Engineer: The target is a nuclear transport factor 2 family protein from Ferrovibrio sp.: MSPENAMHAEWECVKVLTHFFNSLDDRRFADLASCMTETGVWVRQGKPLEGRSAILSALAERSSTVSTRHLISNPEVKFRDEVAEVAAVVTIFHHDDGNGTQPAPIAPPRAILRFTAVMTSSGANWQIRQLKSDRLFGH

The starting minibinder is: QPLTEEELIKMLFENEDDQDALRDLLNFARRAAGGGEAAAEAILAALRAMTAEERERFLQRHSPT

Computed backbone of the complex, before any changes:
């Protein structure tokens, strides 16, 4: 892969991960599902959500009053065997008093996780085939 | 003889990853969210009233993500 093509692909992979978390935080769950391959797996808190339908079903149970922000830091992208391996540190802020209070009050992060994604390409589009996380900081 | 918090956690979830997730949630509710022991106790009381299936859904609903 040329240096210019690698730079573009790396940027596109980071954008997909960013779009995933922005969509989650904004409750745009159809957009989030489109970040995944049709059969992609999100291992969420140890539970494999297999495919877009399972992911959407799980997200339908999210609180309607929760405020979250997923801040992505230190992304790394490696290309192997026609896939991209993407890792990032994600700081997660979380507030839910049942009232939808905005702005959400300042508090320590709910968690800091390391996310790892395996992404595949179809033409110019990258999608997540597997997403998982490990807790770096918790309570 | 009331159960300790650890005994309750192990009674409520068989899976160690689920137990760790609940410990983290209780500590968050207790310390970071400002709810104190009352918040942790309320979560445990709610979970005790649930079926096993409801408990798994509760834990996923309160995932950091």
């Amino acid at each position: 892969m040329s240096p210019e093509n690698a730079m573009h692909a790396e940027w596109e992979c980071v954008k997909v991960l960013t779009h995933f978390f922005n969509s989650l935080d904004d409750r745009r769950f159809a957009d989030l599902a489109s970040c995944m391959t049709e059969t992609g797996v999100w291992v969420r808190q140890g539970k494999p959500l297999e495919g877009r339908s399972a992911i959407l079903s799980a997200l339908a149970e999210r609180s309607s009053t929760v405020s979250t922000r997923h801040l992505i830091s230190n992304p790394e992208v490696k290309f192997r065997d026609e896939v991209a391996e993407v890792a990032a540190v994600v700081t997660i802020f979380h507030h839910d008093d049942g009232n939808g209070t905005q702005p959400a009050p300042i508090a320590p992060p709910r968690a800091i996780l390391r996310f790892t994604a395996v992404m595949t390409s179809s033409g110019a589009n990258w999608q997540i085939r597997q997403l998982k996380s490990d807790r770096l900081f918790g309570h | 003889q009331p159960l300790t918090e650890e005994e309750l956690i192990k009674m409520l979830f068989e899976n160690e990853d689920d137990q760790d997730a609940l410990r983290d949630l209780l500590n968050f509710a207790r310390r970071a969210a400002g709810g104190g022991e009352a918040a942790a106790e309320a979560i445990l009381a709610a979970l005790r009233a649930m079926t096993a299936e409801e408990r798994e859904r509760f834990l996923q609903r309160h995932s950091p993500t």

Analyst: All structures and binding outcomes here are computed predictions, not measurements.

Engineer: What's R57Q/P64A/T65L in the binder likely to do to binding?

Analyst: Likely diminish it greatly, so the starting design remains the reference. There, binder Arg57 forms a salt bridge with target Glu61, and Pro64 rests against target Arg110 and Ala111. The terminal Thr65 touches target Trp42 and Phe115 and hydrogen-bonds to Arg44 and Arg62. The variant cannot be placed reliably, so its contacts are unknown.

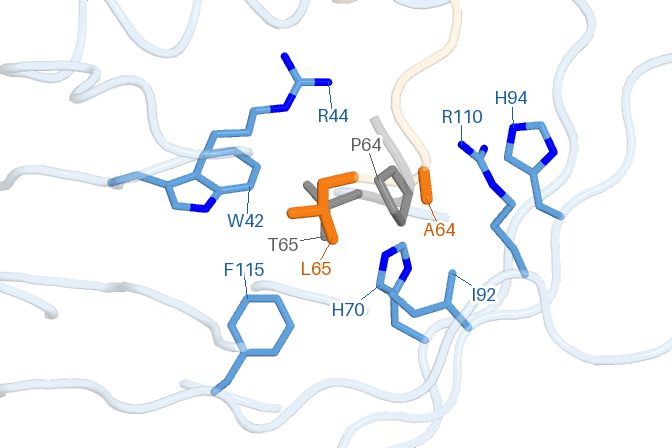
T65L and P64A near target Trp42, Arg44 and Arg110, with old side chains gray, new ones orange and target residues blue. Only one of the repeated predictions is pictured each time, with dashes for its possible hydrogen bonds; the text counts only contacts that most of the models share.

Engineer: Does F28Y/Q60L outperform the reference at binding?

Analyst: Yes, it is predicted to, and it becomes the reference. Binder Tyr28 keeps phenylalanine's contact with target Arg110 and adds hydrogen bonds to the side chain and backbone of His94, presumably through its hydroxyl. Binder position 60 trades a hydrogen bond to target Arg44 for packing against Ala58 and Glu61, which plausibly suits nonpolar leucine. Binder Asp18 also gains a salt bridge with target Lys47. Neither substitution can take sole credit.

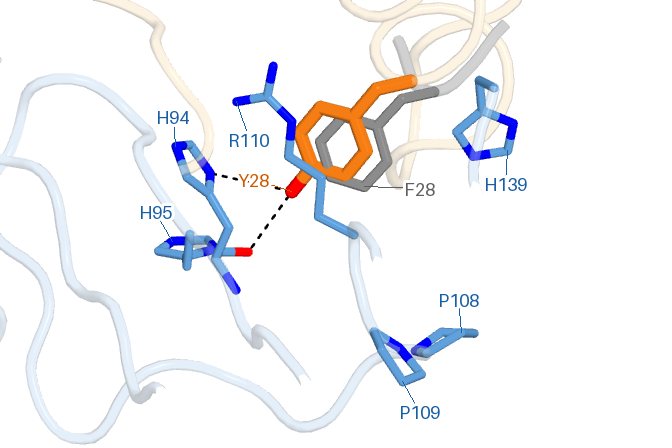
F28Y near target His94, Arg110 and His139.

Engineer: What happens to affinity when D24E/R31H/R57K is introduced?

Analyst: Predicted affinity rises, and all three carry forward. Binder Glu24 pairs with target Arg110, whereas aspartate also paired with Arg135. Binder His31 gives up arginine's hydrogen bonds to target Pro109, Arg110 and His139, and Lys57 touches target Glu61 without the earlier salt bridge. Binder Ala32 and Pro64 gain packing against target His139 and Gln45, respectively, but the contacts do not readily explain the improvement.

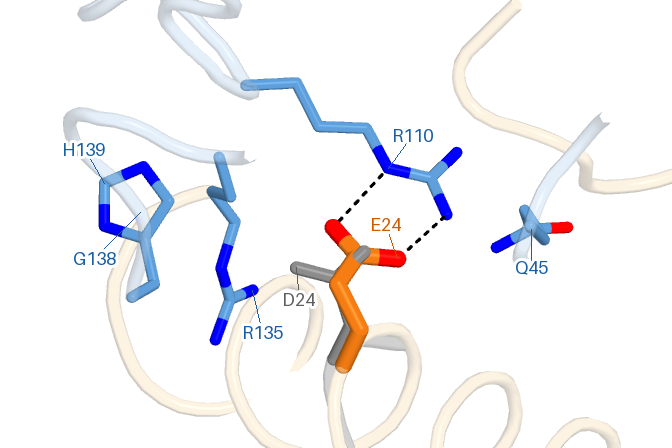
D24E near target Arg110, Arg135 and His139.

Engineer: Does D18Q/Y28R/T65Y make this a better binder?

Analyst: No, a far worse one in the prediction, with no dependable bound arrangement. The design removes the charge that pairs with target Lys47, replaces the tyrosine bonded to target His94, and enlarges the threonine bonded to target Arg44. Any of these could be responsible.

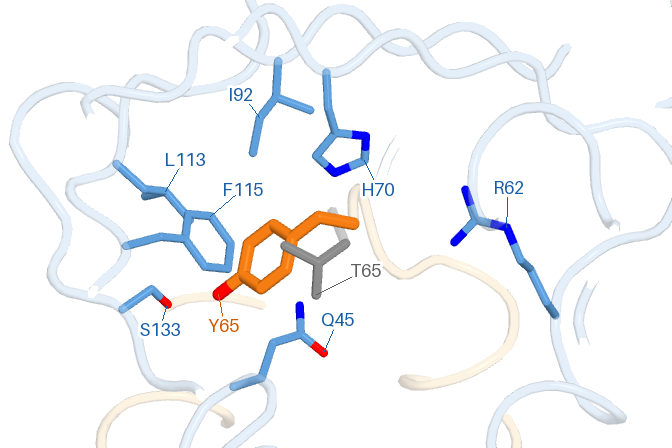
T65Y near target Arg62, His70 and Phe115.

Engineer: Is H31F/K57R/R61P predicted to strengthen or weaken binding?

Analyst: To weaken it sharply, leaving its placement uncertain. Binder His31 only grazes the target, and Arg57 is tolerated in earlier designs. Binder Arg61, however, shares a backbone hydrogen bond with target Ser63. Proline could distort that helical backbone, though its effect is not isolated.

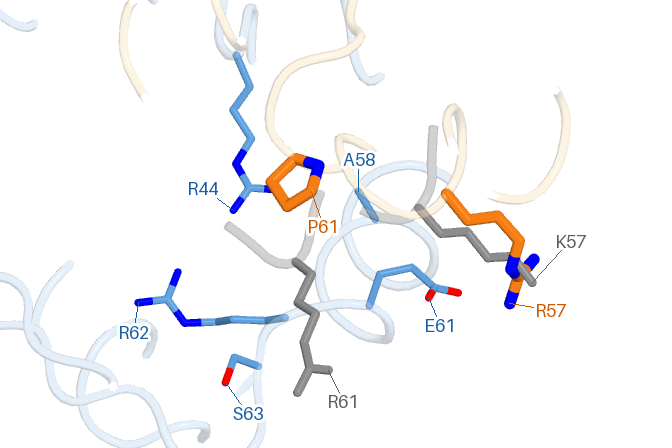
R61P and K57R, overlaid on the earlier design's pose, near target Glu61 and Ser63.

Engineer: Is K57Y/R61S/T65S a stronger or weaker binder than the reference?

Analyst: Much weaker, as modelled. The replaced residues contact target Glu61, Ser63, Arg44 and Arg62. Serine preserves threonine's hydroxyl, but that is not enough in this combination. Without a trustworthy complex, the cause stays unclear.

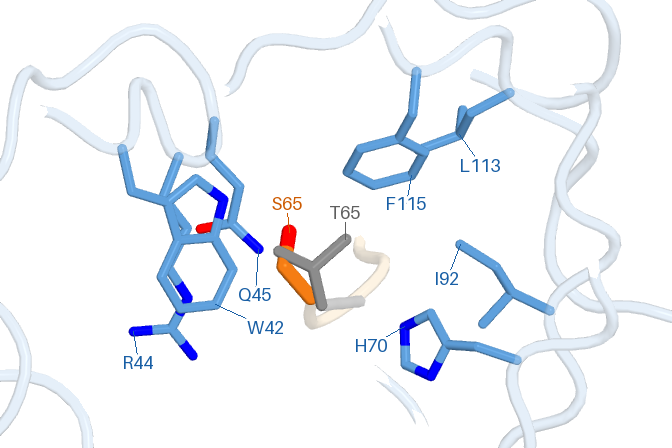
T65S near target Trp42, Arg44 and Phe115.

Engineer: What's D17A/E24D/S63A likely to do to binding?

Analyst: Likely nothing much, so the reference stays. Binder Ala17 keeps contact with target Gly46 and adds Lys47, while binder Asp24 pairs with target Arg135 as well as Arg110. Binder Ala63 loses serine's hydrogen bond to target Arg44. These changes may cancel, or each may matter little.

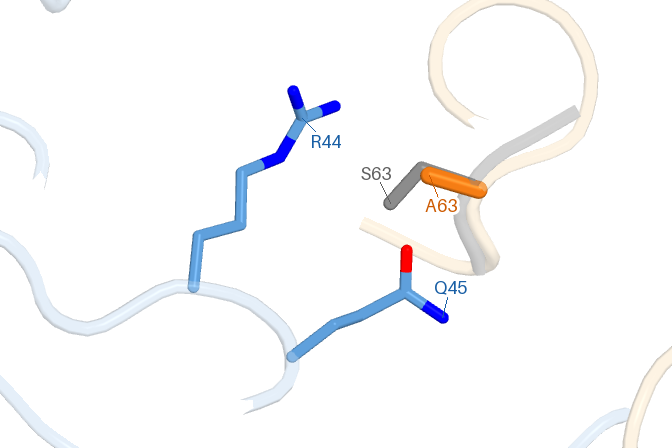
S63A near target Arg44 and Gln45.

Engineer: Does D18S/L60I outperform the reference?

Analyst: No, it is predicted to underperform badly. Binder Ser18 loses the salt bridge to target Lys47. Binder Ile60, branching closer to the backbone than leucine, touches target Glu61 but no longer Ala58. Binder Tyr28 also loses its hydrogen bond to the backbone of target His94, suggesting a wider disturbance.

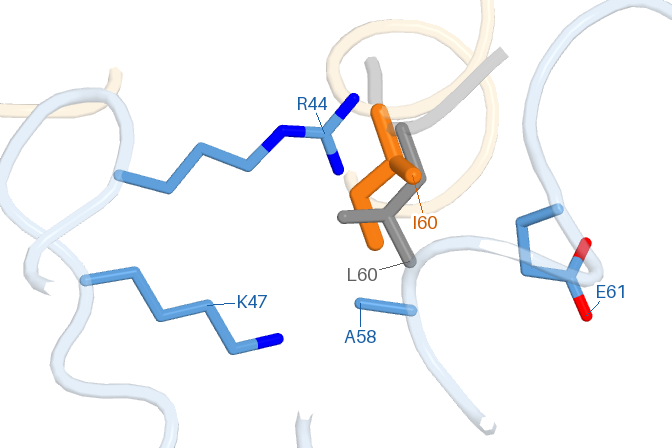
L60I near target Ala58 and Glu61.

Engineer: What happens to affinity with E24V/L60G/H62Y?

Analyst: Computed affinity falls steeply, and no credible complex emerges. Valine cannot keep the salt bridge to target Arg110, and glycine has no side chain to lay against target Ala58 and Glu61. Binder His62 bonds to target Arg110 through its backbone, so tyrosine's effect is harder to infer.

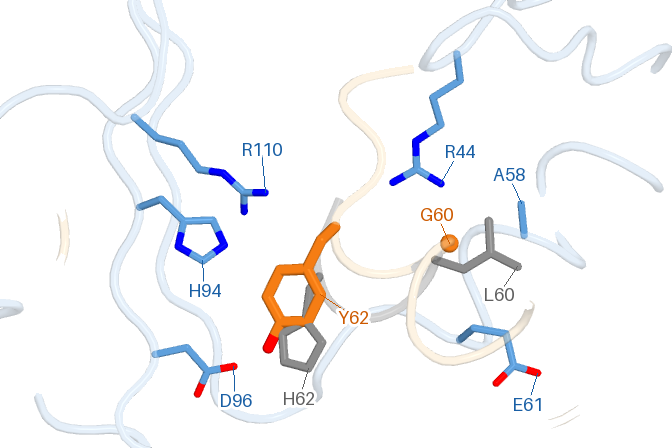
L60G and H62Y, overlaid on the earlier design's pose, near target Ala58, Glu61 and Arg110.

Engineer: Does L25H/E56Y/K57E make this a better binder?

Analyst: No, it is expected to be worse. Binder Tyr56 loses glutamate's salt bridge with target Lys47, and Glu57 puts a negative charge beside target Glu61. Both suggest a poorer charge match. Binder position 25 only brushes target Arg110 either way.

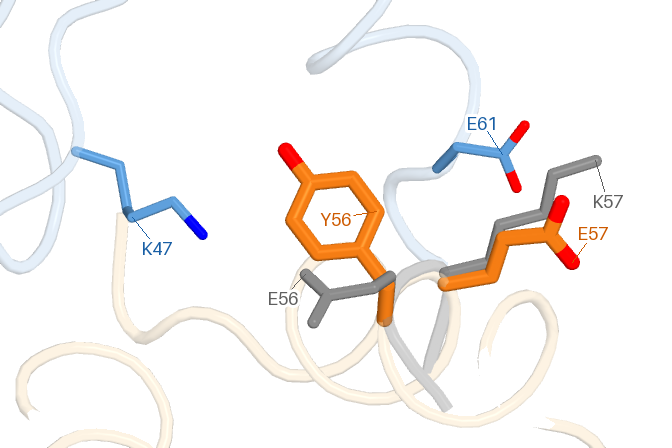
K57E and E56Y near target Lys47 and Glu61.

Engineer: Is A46E/L59I/R61K predicted to strengthen or weaken binding?

Analyst: To strengthen it, and this design becomes the reference. The local contacts do not explain why: binder position 46 stays off the interface, 59 still skims target Gln45, and 61 keeps its backbone bond to target Ser63. The benefit may be indirect, since binder Tyr28 now meets target His139, binder Ser63 hydrogen-bonds to target Gln45, and binder Thr65 lies against target Trp42.

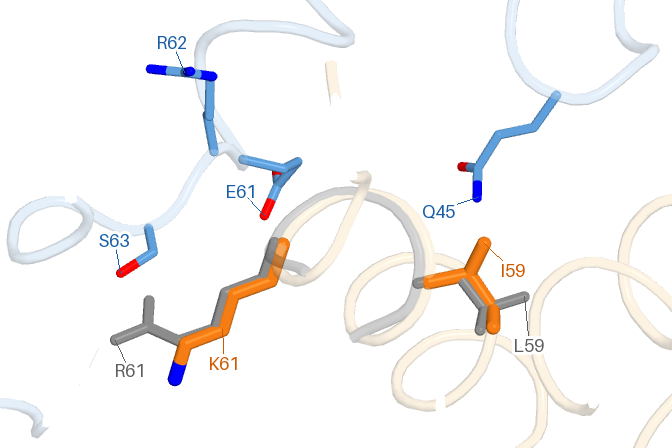
R61K and L59I near target Gln45 and Ser63.

Engineer: Is D18Q/P64E stronger or weaker than the reference?

Analyst: Far weaker by prediction, with no reliable binding mode. Neutral glutamine cannot reproduce binder Asp18's salt bridge with target Lys47. Replacing binder Pro64, which sits against target Arg110, may also loosen the terminal loop.

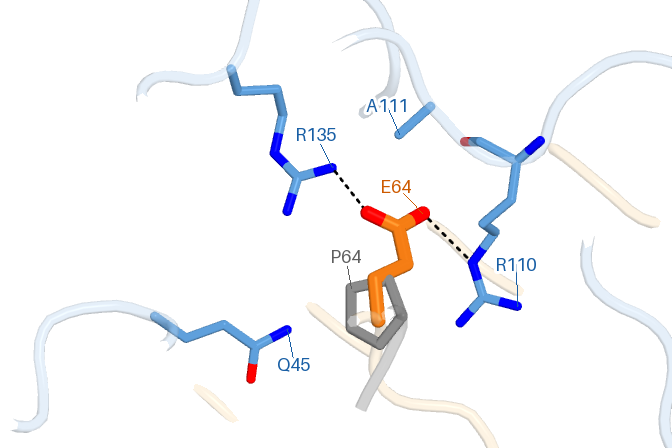
P64E near target Arg110 and Arg135.

Engineer: What's A21P/L25R/K57E likely to do to binding?

Analyst: Likely diminish it severely. The new contacts are uncertain, but chemistry offers possible reasons. Proline may disrupt the binder's second helix, Arg25 brings positive charge near target Arg110, and Glu57 could repel target Glu61.

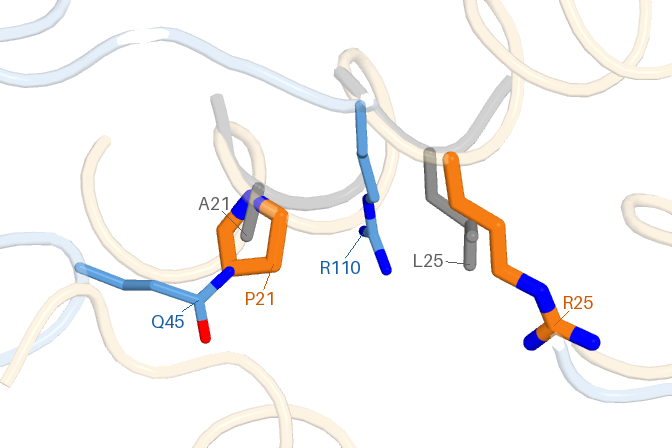
A21P and L25R, overlaid on the earlier design's pose, near target Gln45 and Arg110.

Engineer: Does E24D/A32S outperform the reference?

Analyst: No, its modelled binding is far poorer. The shorter binder Asp24 switches its salt bridge from target Arg110 to Arg135, while Ser32 loses alanine's contact with target His139. Packing against target Lys47 and Glu61 also thins. Asp24 is tolerated in earlier designs, so any cost from it seems to depend on context.

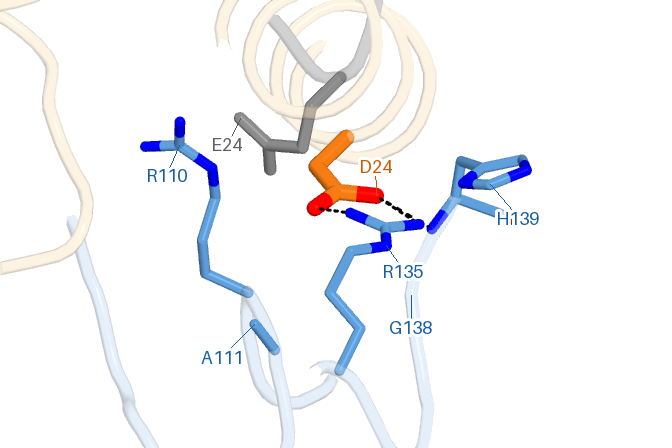
E24D near target Arg110, Arg135 and His139.

Engineer: What happens to affinity when L25F/L60F is introduced?

Analyst: Predicted affinity falls a long way. Both phenylalanines keep the leucines' target partners: Arg110, faintly, for position 25, and Ala58 and Glu61 for 60. However, binder Asp18 loses packing with target Lys47, and Thr65 loses its backbone bond to target Arg44. The extra bulk may shift how the binder sits.

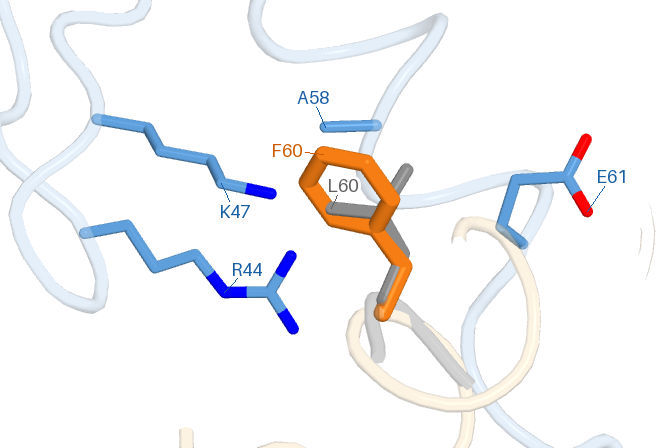
L60F near target Arg44, Ala58 and Glu61.

Engineer: Does E24D/H31Y/S63A make this a better binder?

Analyst: No, a much worse one, as computed. Binder Asp24 keeps target Arg110 and adds Arg135 and His139, but Tyr31 finds no lasting partner, and Ala63 cannot keep serine's hydrogen bond to target Gln45. Binder Leu60 also slips off target Ala58. The extra contacts at position 24 apparently do not compensate.

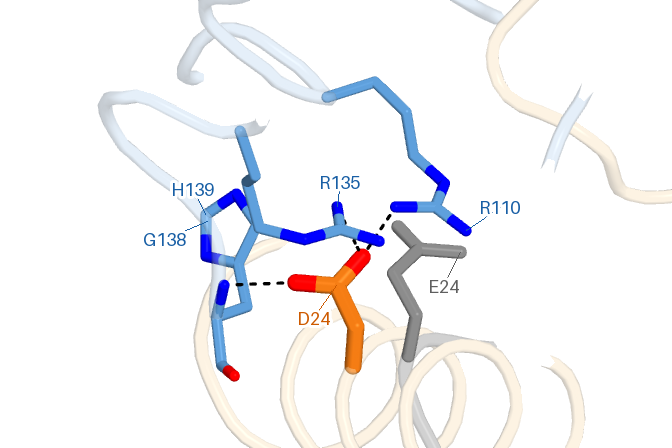
E24D beside target Arg110, Arg135, Gly138 and His139.

Engineer: Is D17Y/K61I predicted to strengthen or weaken binding?

Analyst: To weaken it. Binder position 17 still touches target Gly46 and Lys47, and 61 retains its backbone bond with target Ser63. Binder Ala32 loses target His139, but otherwise the contacts explain little.

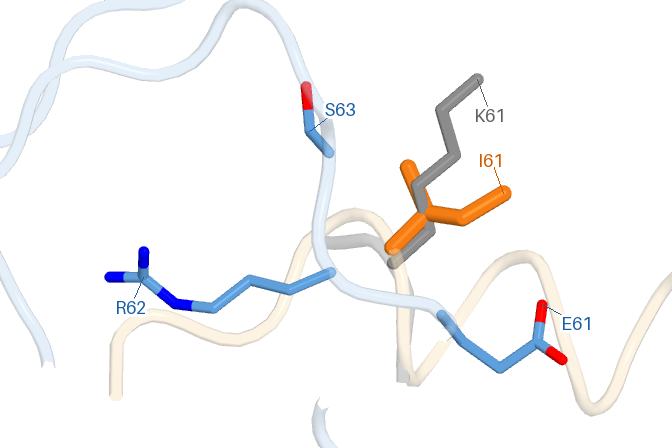
K61I near target Glu61, Arg62 and Ser63.

Engineer: Is L25W/Y28K/H62E stronger or weaker than the reference?

Analyst: Much weaker in the prediction, and its position on the target is unresolved. Binder Lys28 removes the ring and hydroxyl that engage target His94, Arg110 and His139, and could repel Arg110. Binder positions 25 and 62 also border that arginine, so the blame may be shared.

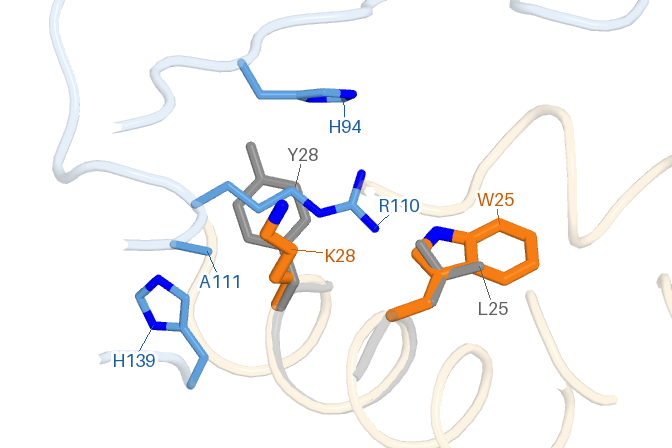
Y28K and L25W, overlaid on the earlier design's pose, near target His94, Arg110 and His139.

Engineer: Which design is best overall?

Analyst: The one carrying D24E/F28Y/R31H/A46E/R57K/L59I/Q60L/R61K. Its interface is confidently modelled, and it is predicted to bind far better than the starting design.

Its sequence is: QPLTEEELIKMLFENEDDQDALRELLNYARHAAGGGEAAAEAILAELRAMTAEEREKFILKHSPT

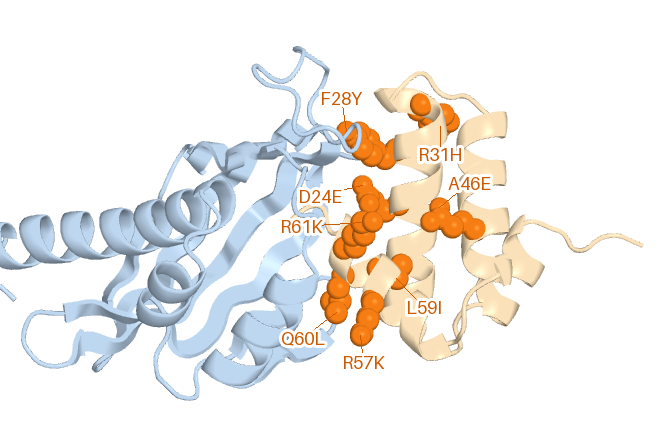
The whole final complex, with the target pale blue, the binder pale orange and side chains that differ from the start as orange spheres.

Engineer: What does this target want from a binder?

Analyst: Substitutions come in groups here, so preferences at single positions are inferences. On the binder's second helix, the predictions favor Tyr28 hydrogen-bonding to target His94, Asp18 pairing with target Lys47, and an acid at 24 for target Arg110, with glutamate the safer choice. On the fourth helix, they favor Leu60 against target Ala58 and Glu61, a positive residue at 57 beside that glutamate, and a backbone at 61 able to bond with target Ser63. In the binder's tail, they favor keeping Ser63 for target Gln45, Pro64 for target Arg110, and Thr65 for target Trp42, Arg44 and Arg62.

The predictions disfavor designs that neutralize binder Asp18, put a positive charge at 28 or a negative one at 57, replace Leu60 or Thr65, or introduce proline into the contacting helices.